# Reading an antibody interface on an archaeal alkyl sulfatase domain

The target is an alkyl sulfatase C-terminal domain-containing protein from a Euryarchaeota archaeon. The site spans helices, strands and loops, mixing hydrophobic and charged side chains.

Target sequence: MEIGEELRRTIEKFVGEVNNNERVQKLIRKWSSVVNIWGRDIDEGYILEVQNGKVISVRKAASKDDATVKVIGDTATLIRMFNGKEKIAHLYLDGVIETYGSERDQIVLDAIARLLWS

Starting antibody Fv: VH: QVQLQESGPGLVKPSETLSLTCTVSGYFNWEFQILGWIRQPPGKGLEWIGSITGFEDTYYNPSLKTRVTISVDTSKNQFSLKLSSVTAADTAVYYCARLRPGRRPEGRPRVSAIIIWGQGTMVTVSS VL: QSALTQPPSASGSPGQSVTISCTGTSSDIGGYDYVSWYQQHPGKAPKLMIYEVSKRPSGVPDRFSGSKSGNTASLTVSGLQAEDEADYYCSSDDDSSVLVFGGGTKLTVL

Predicted starting complex, target first:
């Protein structure tokens, strides 16, 4: 099984958890964003389109720059992160992942992770 | 969206300790912060002093390391600078700042940029 | 000293392009892609214009661009405007000093 397919499945599972968790939905109900989650080692990524707290679309990204808000890392790291196995702040401060665009979106993603996996 | 504001005495006597506080406001999470101090003597260039992370790791300019302490008080949304044994050479505008990380494959964390600057506060060291 | 070397001044007429150089060593500019550039108007705090060699933060006009070759980074300001008159500082992560700055370049718009 290719790691890119595992990333896709991980992201889809995460999206399902976000859309179906009442506490997450209350927290993020006014949040709208377009976020590219990009595996730099495989040059593949997925765009999450979020409208008013709901992830309404997950599509394959055309490139690293397909959205101005980006979370970039090695695919194995992104898989662990979106399965709740990594603390996002540690990955960010150590430069293991790179984030671009919006610190607000990064904070919202961290808050989602805390509600889902704490 | 994060805002930074320096505060502290504008006049410090030689040999005493310069003490500044930076208040962090806006929407933020302390664990994502890399916060630092930079200074600029009047009419001169910029000098990095040091930084502290949200996990309280500190990194100091080697030329100042023996005199510098940077600390955090998350209950007050503040971080601070103490610079001991000051002389006239320490007269400068002092800026607090938010830094962006670089990659750290080995050793200390790297810094890729200073992304937010405070407004600066002038500190004069004089008798 | 570990400071990066910049020319002390640069100038150009409105609409022209000006390039400011910043030279370091293999322990900073040459070794890593963590060059940043700051614009400082008199009495004001510096403002980030370019980071990671060539990236622009949101709100910085695309007439500001950055590059590097070997141990030398460059900031190019095209389409010069009066408000571009300011001091410009380069900066880089450095192996031993953690973070270093250039001495600054005063850009005059003629």
């Amino acid at each position: 099984m290719e790691i890119g397919e595992e990333l896709r499945r991980t992201i889809e599972k995460f999206v399902g958890e976000v859309n179906n968790n009442e506490r997450v939905q209350k927290l993020i109900r006014k949040w709208s964003s377009v976020v590219n989650i990009w595996g730099r080692d495989i040059d593949e990524g997925y765009i999450l389109e979020v409208q008013n707290g709901k992830v309404i679309s997950v599509r394959k990204a055309a490139s690293k720059d397909d959205a101005t808000v980006k979370v970039i890392g090695d695919t194995a790291t992104l898989i662990r992160m979106f399965n709740g196995k990594e603390k996002i702040a540690h990955l960010y401060l150590d430069g293991v992942i790179e984030t671009y665009g919006s610190e607000r979106d990064q904070i919202v993603l961290d808050a989602i992770a805390r509600l889902l996996w704490s | 969206q994060v805002q930074l504001q320096e505060s502290g005495p504008g006049l410090v006597k030689p040999s005493e300790t310069l003490s500044l506080t930076c208040t962090v406001s806006g929407y933020f999470n302390w664990e994502f912060q890399i916060l630092g101090w930079i200074r600029q003597p009047p009419g001169k260039g910029l000098e990095w002093i040091g930084s502290i992370t949200g996990f309280e790791d500190t990194y100091y300019n080697p030329s100042l390391k023996t005199r510098v302490t940077i600390s955090v008080d998350t209950s007050k949304n503040q971080f601070s600078l103490k610079l001991s044994s000051v002389t006239a050479a320490d007269t400068a505008v002092y800026y607090c700042a938010r830094l962006r990380p670089g990659r750290r494959p080995e050793g200390r964390p790297r810094v890729s940029a200073i992304i937010i600057w405070g407004q600066g506060t002038m500190v004069t060291v004089s008798s | 000293q570990s400071a990066l070397t910049q020319p002390p001044s640069a100038s150009g007429s409105p609409g022209q392009s000006v390039t400011i150089s910043c030279t370091g060593t293999s322990s900073d500019i040459g070794g890593y892609d963590y060059v940043s550039w700051y614009q400082q108007h008199p009495g004001k705090a510096p403002k980030l214009m370019i980071y990671e060699v060539s990236k622009r933060p949101s709100g910085v006009p695309d007439r500001f661009s950055g590059s590097k070759s070997g141990n030398t980074a460059s900031l190019t300001v095209s389409g010069l405007q009066a408000e571009d008159e300011a001091d410009y500082y380069c900066s880089s992560d450095d192996d031993s000093s953690v973070l270093v700055f250039g001495g600054g370049t005063k850009l005059t718009v003629l």

Binder residues carry H: (heavy chain) or L: (light chain), and unprefixed residues belong to the target. Numbering is sequential along each chain. All structures and binding outcomes here are computed, not measured. Each variant is compared with its parent, the best design so far.

## 1. H:Phe32Gly and H:Pro101Ala

Is this variant predicted to bind more tightly or more loosely than the parent? Far more loosely.

In the parent, H:Phe32 in CDR-H1 rests against Ile88, Ala89, Tyr92, Gln106 and Asp110, while H:Pro101 in CDR-H3 meets Tyr92 and Leu93. The variant yields no reliable pose. Trimming both side chains may uncover this largely hydrophobic patch and loosen the loops.

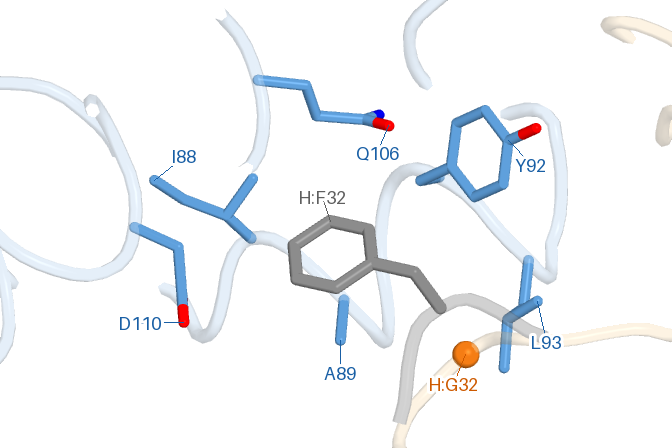
H:Phe32Gly, overlaid on the parent's pose near Ala89 and Tyr92, with the old side chain gray, the new orange and target residues blue. In every panel, a dashed line is a polar contact in that particular model; the text counts only contacts that most of the models share.

## 2. H:Arg104His and L:Glu52Ile

Do these substitutions make a better, worse or equivalent binder? A worse one, by prediction.

H:Arg104 in CDR-H3 only grazes Asp94. L:Glu52 in CDR-L2 hydrogen-bonds to Tyr100, though it sits near the like-charged Glu98. Isoleucine removes that repulsion but cannot make the bond. With no dependable pose, the cause stays uncertain.

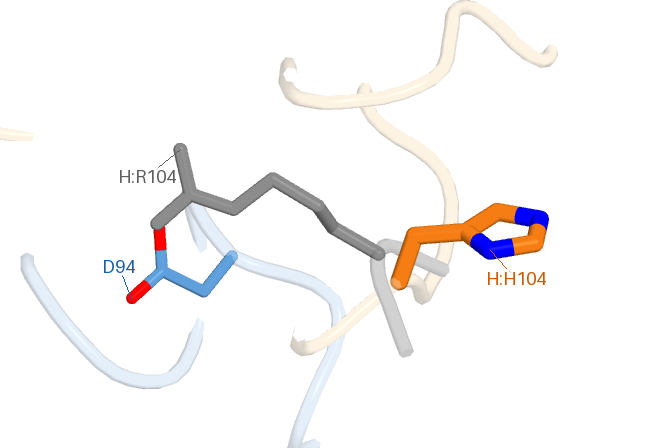
H:Arg104His beside Asp94, overlaid on the parent's pose.

## 3. H:Asn29Gly and H:Arg104Gln

Does this pair make the association less stable? Yes, the modelled association weakens.

H:Asn29 in CDR-H1 hydrogen-bonds to Asp110, which glycine hardly reaches. H:Gln104 merely brushes Asp94 and Gly95. Lys87 also loses its salt bridge with H:Glu31 and its packing with H:Phe55, so the loss of polar contacts plausibly contributes.

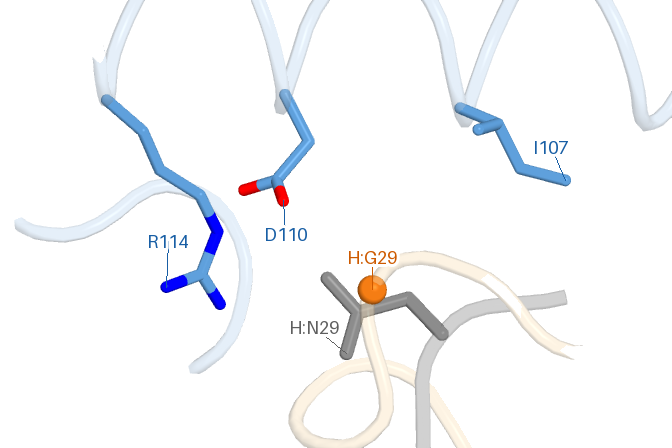
H:Asn29Gly with Ile107, Asp110 and Arg114.

## 4. H:Arg100Lys and H:Arg103Lys

With these CDR-H3 substitutions, would binding get stronger? No, it is predicted to weaken.

H:Arg100 hydrogen-bonds to the Thr99 backbone and lies against Tyr100, whereas lysine scarcely contacts either. H:Lys103 keeps the salt bridge to Glu98 but stops packing on Gly95. Both charges survive, suggesting that arginine's reach and flat guanidinium group matter at position 100.

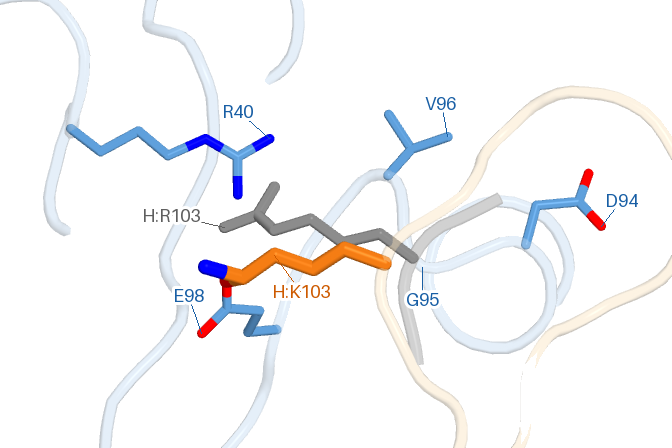
H:Arg103Lys among Arg40, Asp94, Gly95 and Glu98.

## 5. H:Arg100Tyr and H:Arg104Asn

Does this variant retain less affinity than the parent? Yes, its predicted affinity is far lower.

No trustworthy pose emerges. Tyrosine could in principle stack on Tyr100, but may not reproduce arginine's bond to the Thr99 backbone. Asparagine also removes a positive charge near Asp94.

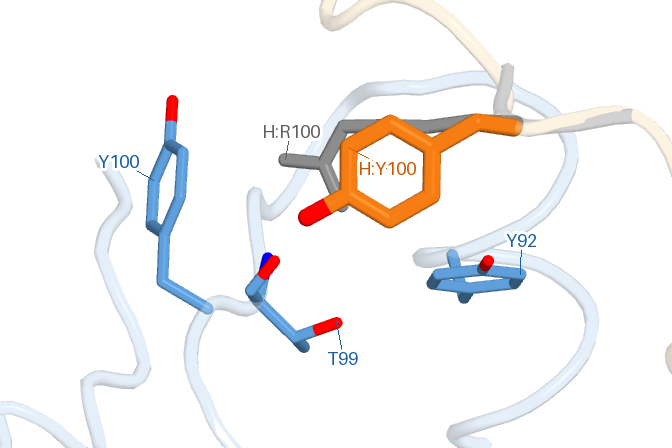
H:Arg100Tyr near Thr99 and Tyr100, overlaid on the parent's pose.

## 6. H:Asn29Gln and H:Arg100Leu

Does this pair tighten or loosen binding? It is expected to loosen it greatly.

The pose is again unresolved. Glutamine lengthens the side chain that bonds to Asp110, and leucine's side chain cannot bond to Thr99. Each replacement of H:Arg100 has fared poorly, though always alongside another substitution.

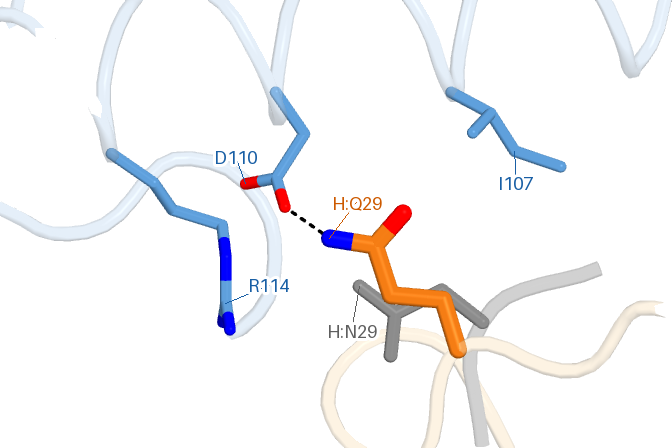
H:Asn29Gln with Ile107, Asp110 and Arg114.

## 7. H:Pro109His and L:Lys55Met

Is this binder better, worse or equivalent? It is predicted to be better, and becomes the parent.

In CDR-L2, L:Met55 trades lysine's hydrogen bond to Tyr100 for packing against it. L:Glu52 now packs there too, and no longer crowds Glu98. In CDR-H3, H:His109 skims Leu93 as proline did, while H:Arg103 loses its Glu98 salt bridge and presses on Arg40. Better burial of the Tyr100 ring may outweigh that loss, but neither substitution is tested alone.

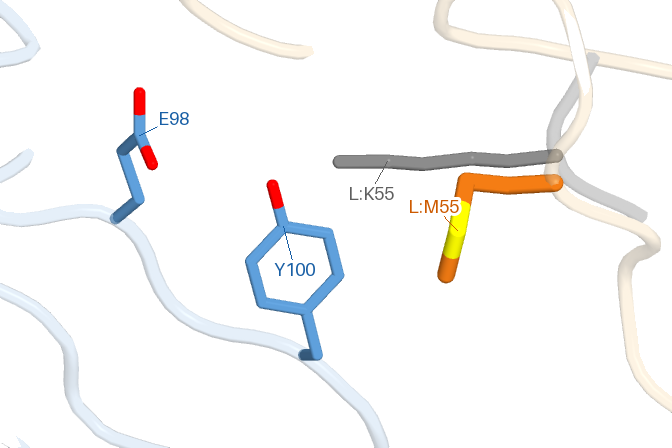
L:Lys55Met with Glu98 and Tyr100.

## 8. H:Phe32Gln and H:Phe55Arg

Does the complex become less stable with this pair? No, it is computed to be more stable, and both substitutions carry forward.

H:Gln32 keeps phenylalanine's packing on Ala89 and Tyr92 but gives up the rest, so a ring appears dispensable here. In CDR-H2, H:Arg55 releases Lys87 and Ala89, still lies against His90 and Leu93, and adds a salt bridge to Asp94. Arginine plausibly suits a spot where hydrophobic surface borders an acid. H:Tyr27 also gains a hydrogen bond to Asp110.

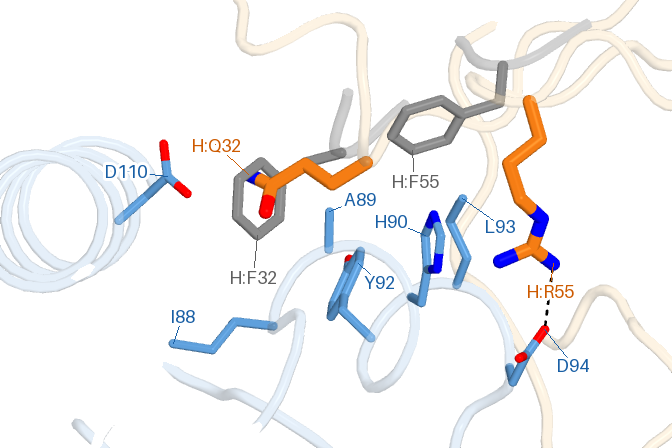
H:Phe32Gln and H:Phe55Arg with Ala89, His90, Tyr92, Leu93 and Asp94.

## 9. H:Asn29Tyr and H:Pro101Thr

Would these substitutions strengthen binding? No, the prediction is much weaker binding.

H:Tyr29 packs on Ile107, Ala111 and Arg114, but Asp110 loses its hydrogen bonds to both this position and H:Tyr27. H:Thr101 stays against Tyr92 and adds a backbone hydrogen bond to it, yet leaves Leu93. The new contacts apparently cannot repay those lost.

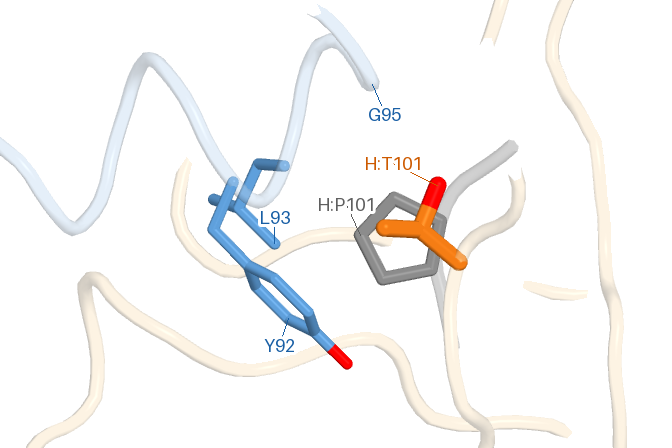
H:Pro101Thr with Tyr92, Leu93 and Gly95.

## 10. H:Pro105Arg and L:Ser97Thr

Does this variant hold less affinity than the parent? No, it is predicted to hold more, and becomes the new parent.

These positions, in CDR-H3 and CDR-L3, make no lasting target contact before or after. However, H:Thr53 now packs on Leu93, and H:Arg104 gains a salt bridge and a backbone hydrogen bond with Asp94. The effect is probably indirect: removing proline may let CDR-H3 settle differently.

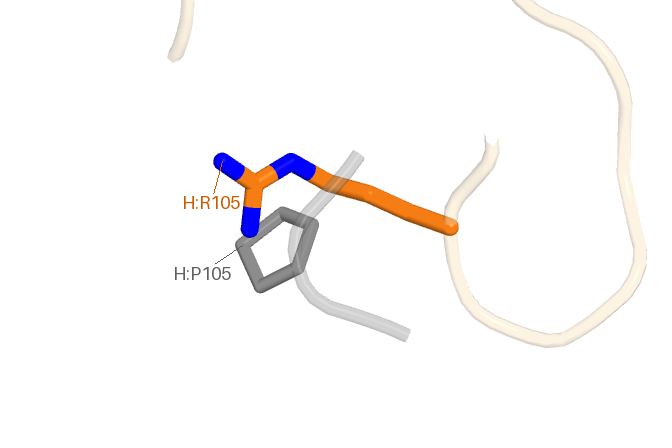
H:Pro105Arg, with the parent overlaid on the new pose and no target residue close enough to draw.

## 11. H:Thr53Ile and H:Pro101Ile

Will this variant bind more tightly or more loosely? Far more loosely, by prediction.

H:Thr53 in CDR-H2 and H:Pro101 both touch Leu93, and proline also meets Tyr92. Isoleucine might seem suited to that surface, yet no credible pose results. Alanine, threonine and isoleucine at position 101 all accompany large losses, hinting that proline's ring shapes the loop.

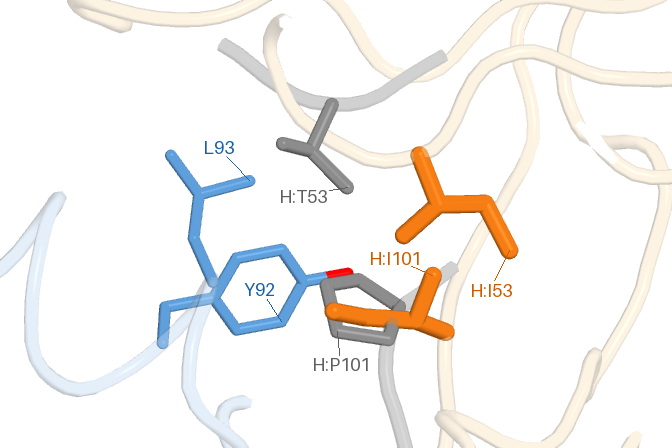
H:Thr53Ile and H:Pro101Ile with Tyr92 and Leu93.

## 12. H:Arg98Gln and H:Arg103Lys

Is the result better, worse or equivalent? About equivalent in the model, so the parent stays.

H:Arg98 in CDR-H3, originally salt-bridged to Glu103, by now only grazes it, and glutamine makes no steady contact. H:Lys103 brushes Asp94 and Gly95, whereas arginine sat near the like-charged Arg40. Neither arginine seems to contribute much in this parent.

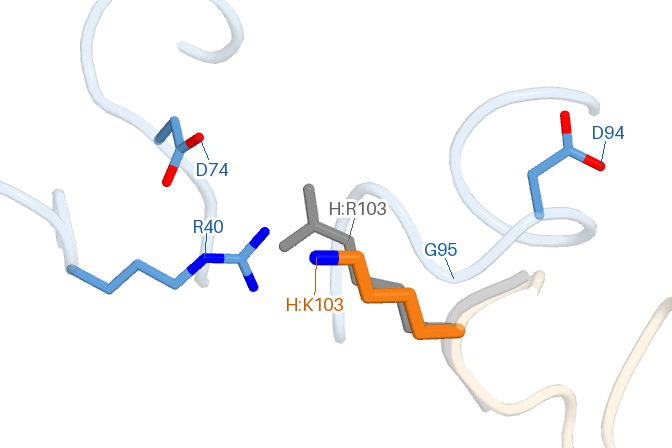
H:Arg103Lys among Arg40, Asp74, Asp94 and Gly95.

## 13. H:Glu31Tyr and H:Gly102Thr

Do these substitutions destabilize the association? Yes, the predicted loss is large.

H:Glu31 in CDR-H1 lightly touches Lys87, Ala89 and Leu93, and tyrosine packs on Ala89. In CDR-H3, H:Thr102 turns glycine's glancing contact with Gly95 into a backbone hydrogen bond. Meanwhile, H:Arg55 comes off Leu93. Added bulk may disturb the fit, but the contacts hardly explain so large a drop.

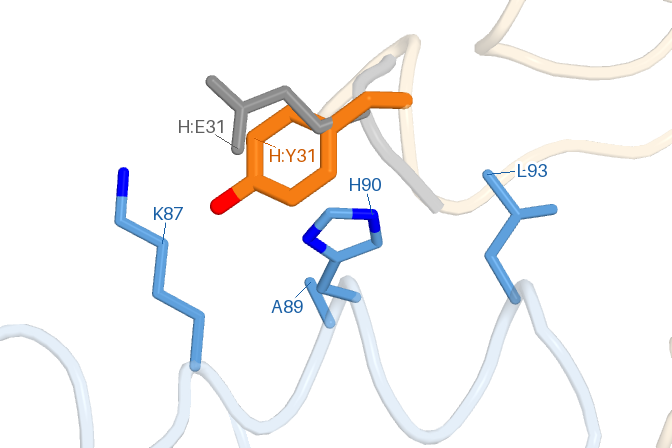
H:Glu31Tyr with Lys87, Ala89, His90 and Leu93.

## 14. H:Tyr27Phe and H:Glu31Trp

Would binding get stronger with this CDR-H1 pair? No, it is expected to weaken sharply.

H:Tyr27 hydrogen-bonds to Asp110 and Arg114. Phenylalanine, lacking the hydroxyl, loses both bonds and lies against the target's Arg104 and Ile107. H:Trp31 packs on Arg114, away from glutamate's former neighbours. Despite some new packing, H:Gln32 leaves Tyr92, H:Thr53 leaves Leu93 and H:Val2 loses its backbone bond to Glu103, suggesting that the whole interface shifts.

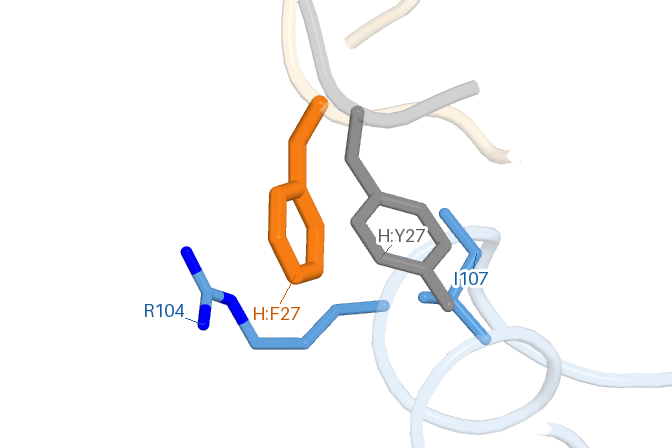
H:Tyr27Phe with the target's Arg104 and Ile107, the parent overlaid on the new pose.

## What this target wants

The best design is variant 10, predicted to bind far better than the start, with a confidently modelled interface. It carries H:Phe32Gln, H:Phe55Arg, H:Pro105Arg, H:Pro109His, L:Lys55Met and L:Ser97Thr.

Final sequence: VH: QVQLQESGPGLVKPSETLSLTCTVSGYFNWEQQILGWIRQPPGKGLEWIGSITGREDTYYNPSLKTRVTISVDTSKNQFSLKLSSVTAADTAVYYCARLRPGRRREGRHRVSAIIIWGQGTMVTVSS VL: QSALTQPPSASGSPGQSVTISCTGTSSDIGGYDYVSWYQQHPGKAPKLMIYEVSMRPSGVPDRFSGSKSGNTASLTVSGLQAEDEADYYCSSDDDSTVLVFGGGTKLTVL

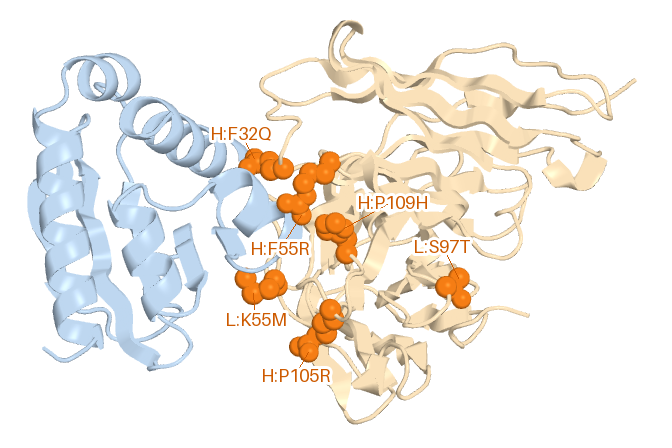
The final complex, with the target pale blue, the binder pale orange and side chains that differ from the start as orange spheres.

Because substitutions come in pairs, single-position preferences are inferences. The predictions favor covering Tyr92 and Leu93 with H:Pro101 and modest side chains such as H:Gln32, H:Ile34 and H:Thr53. Beside them, Asp94 suits positive or hydrogen-bonding partners: H:Arg55, H:Arg104 and H:His109.

At Tyr100, they favor packing from L:Tyr51, L:Glu52 and L:Met55, with H:Arg100 also bonding to the Thr99 backbone. At Asp110 and Arg114, they favor the hydroxyl of H:Tyr27.

They argue against replacing H:Arg100, H:Pro101, H:Arg104 or H:Asn29, placing aromatic bulk at H:Glu31, or trading the hydrogen bonds to Asp110 for hydrophobic contact.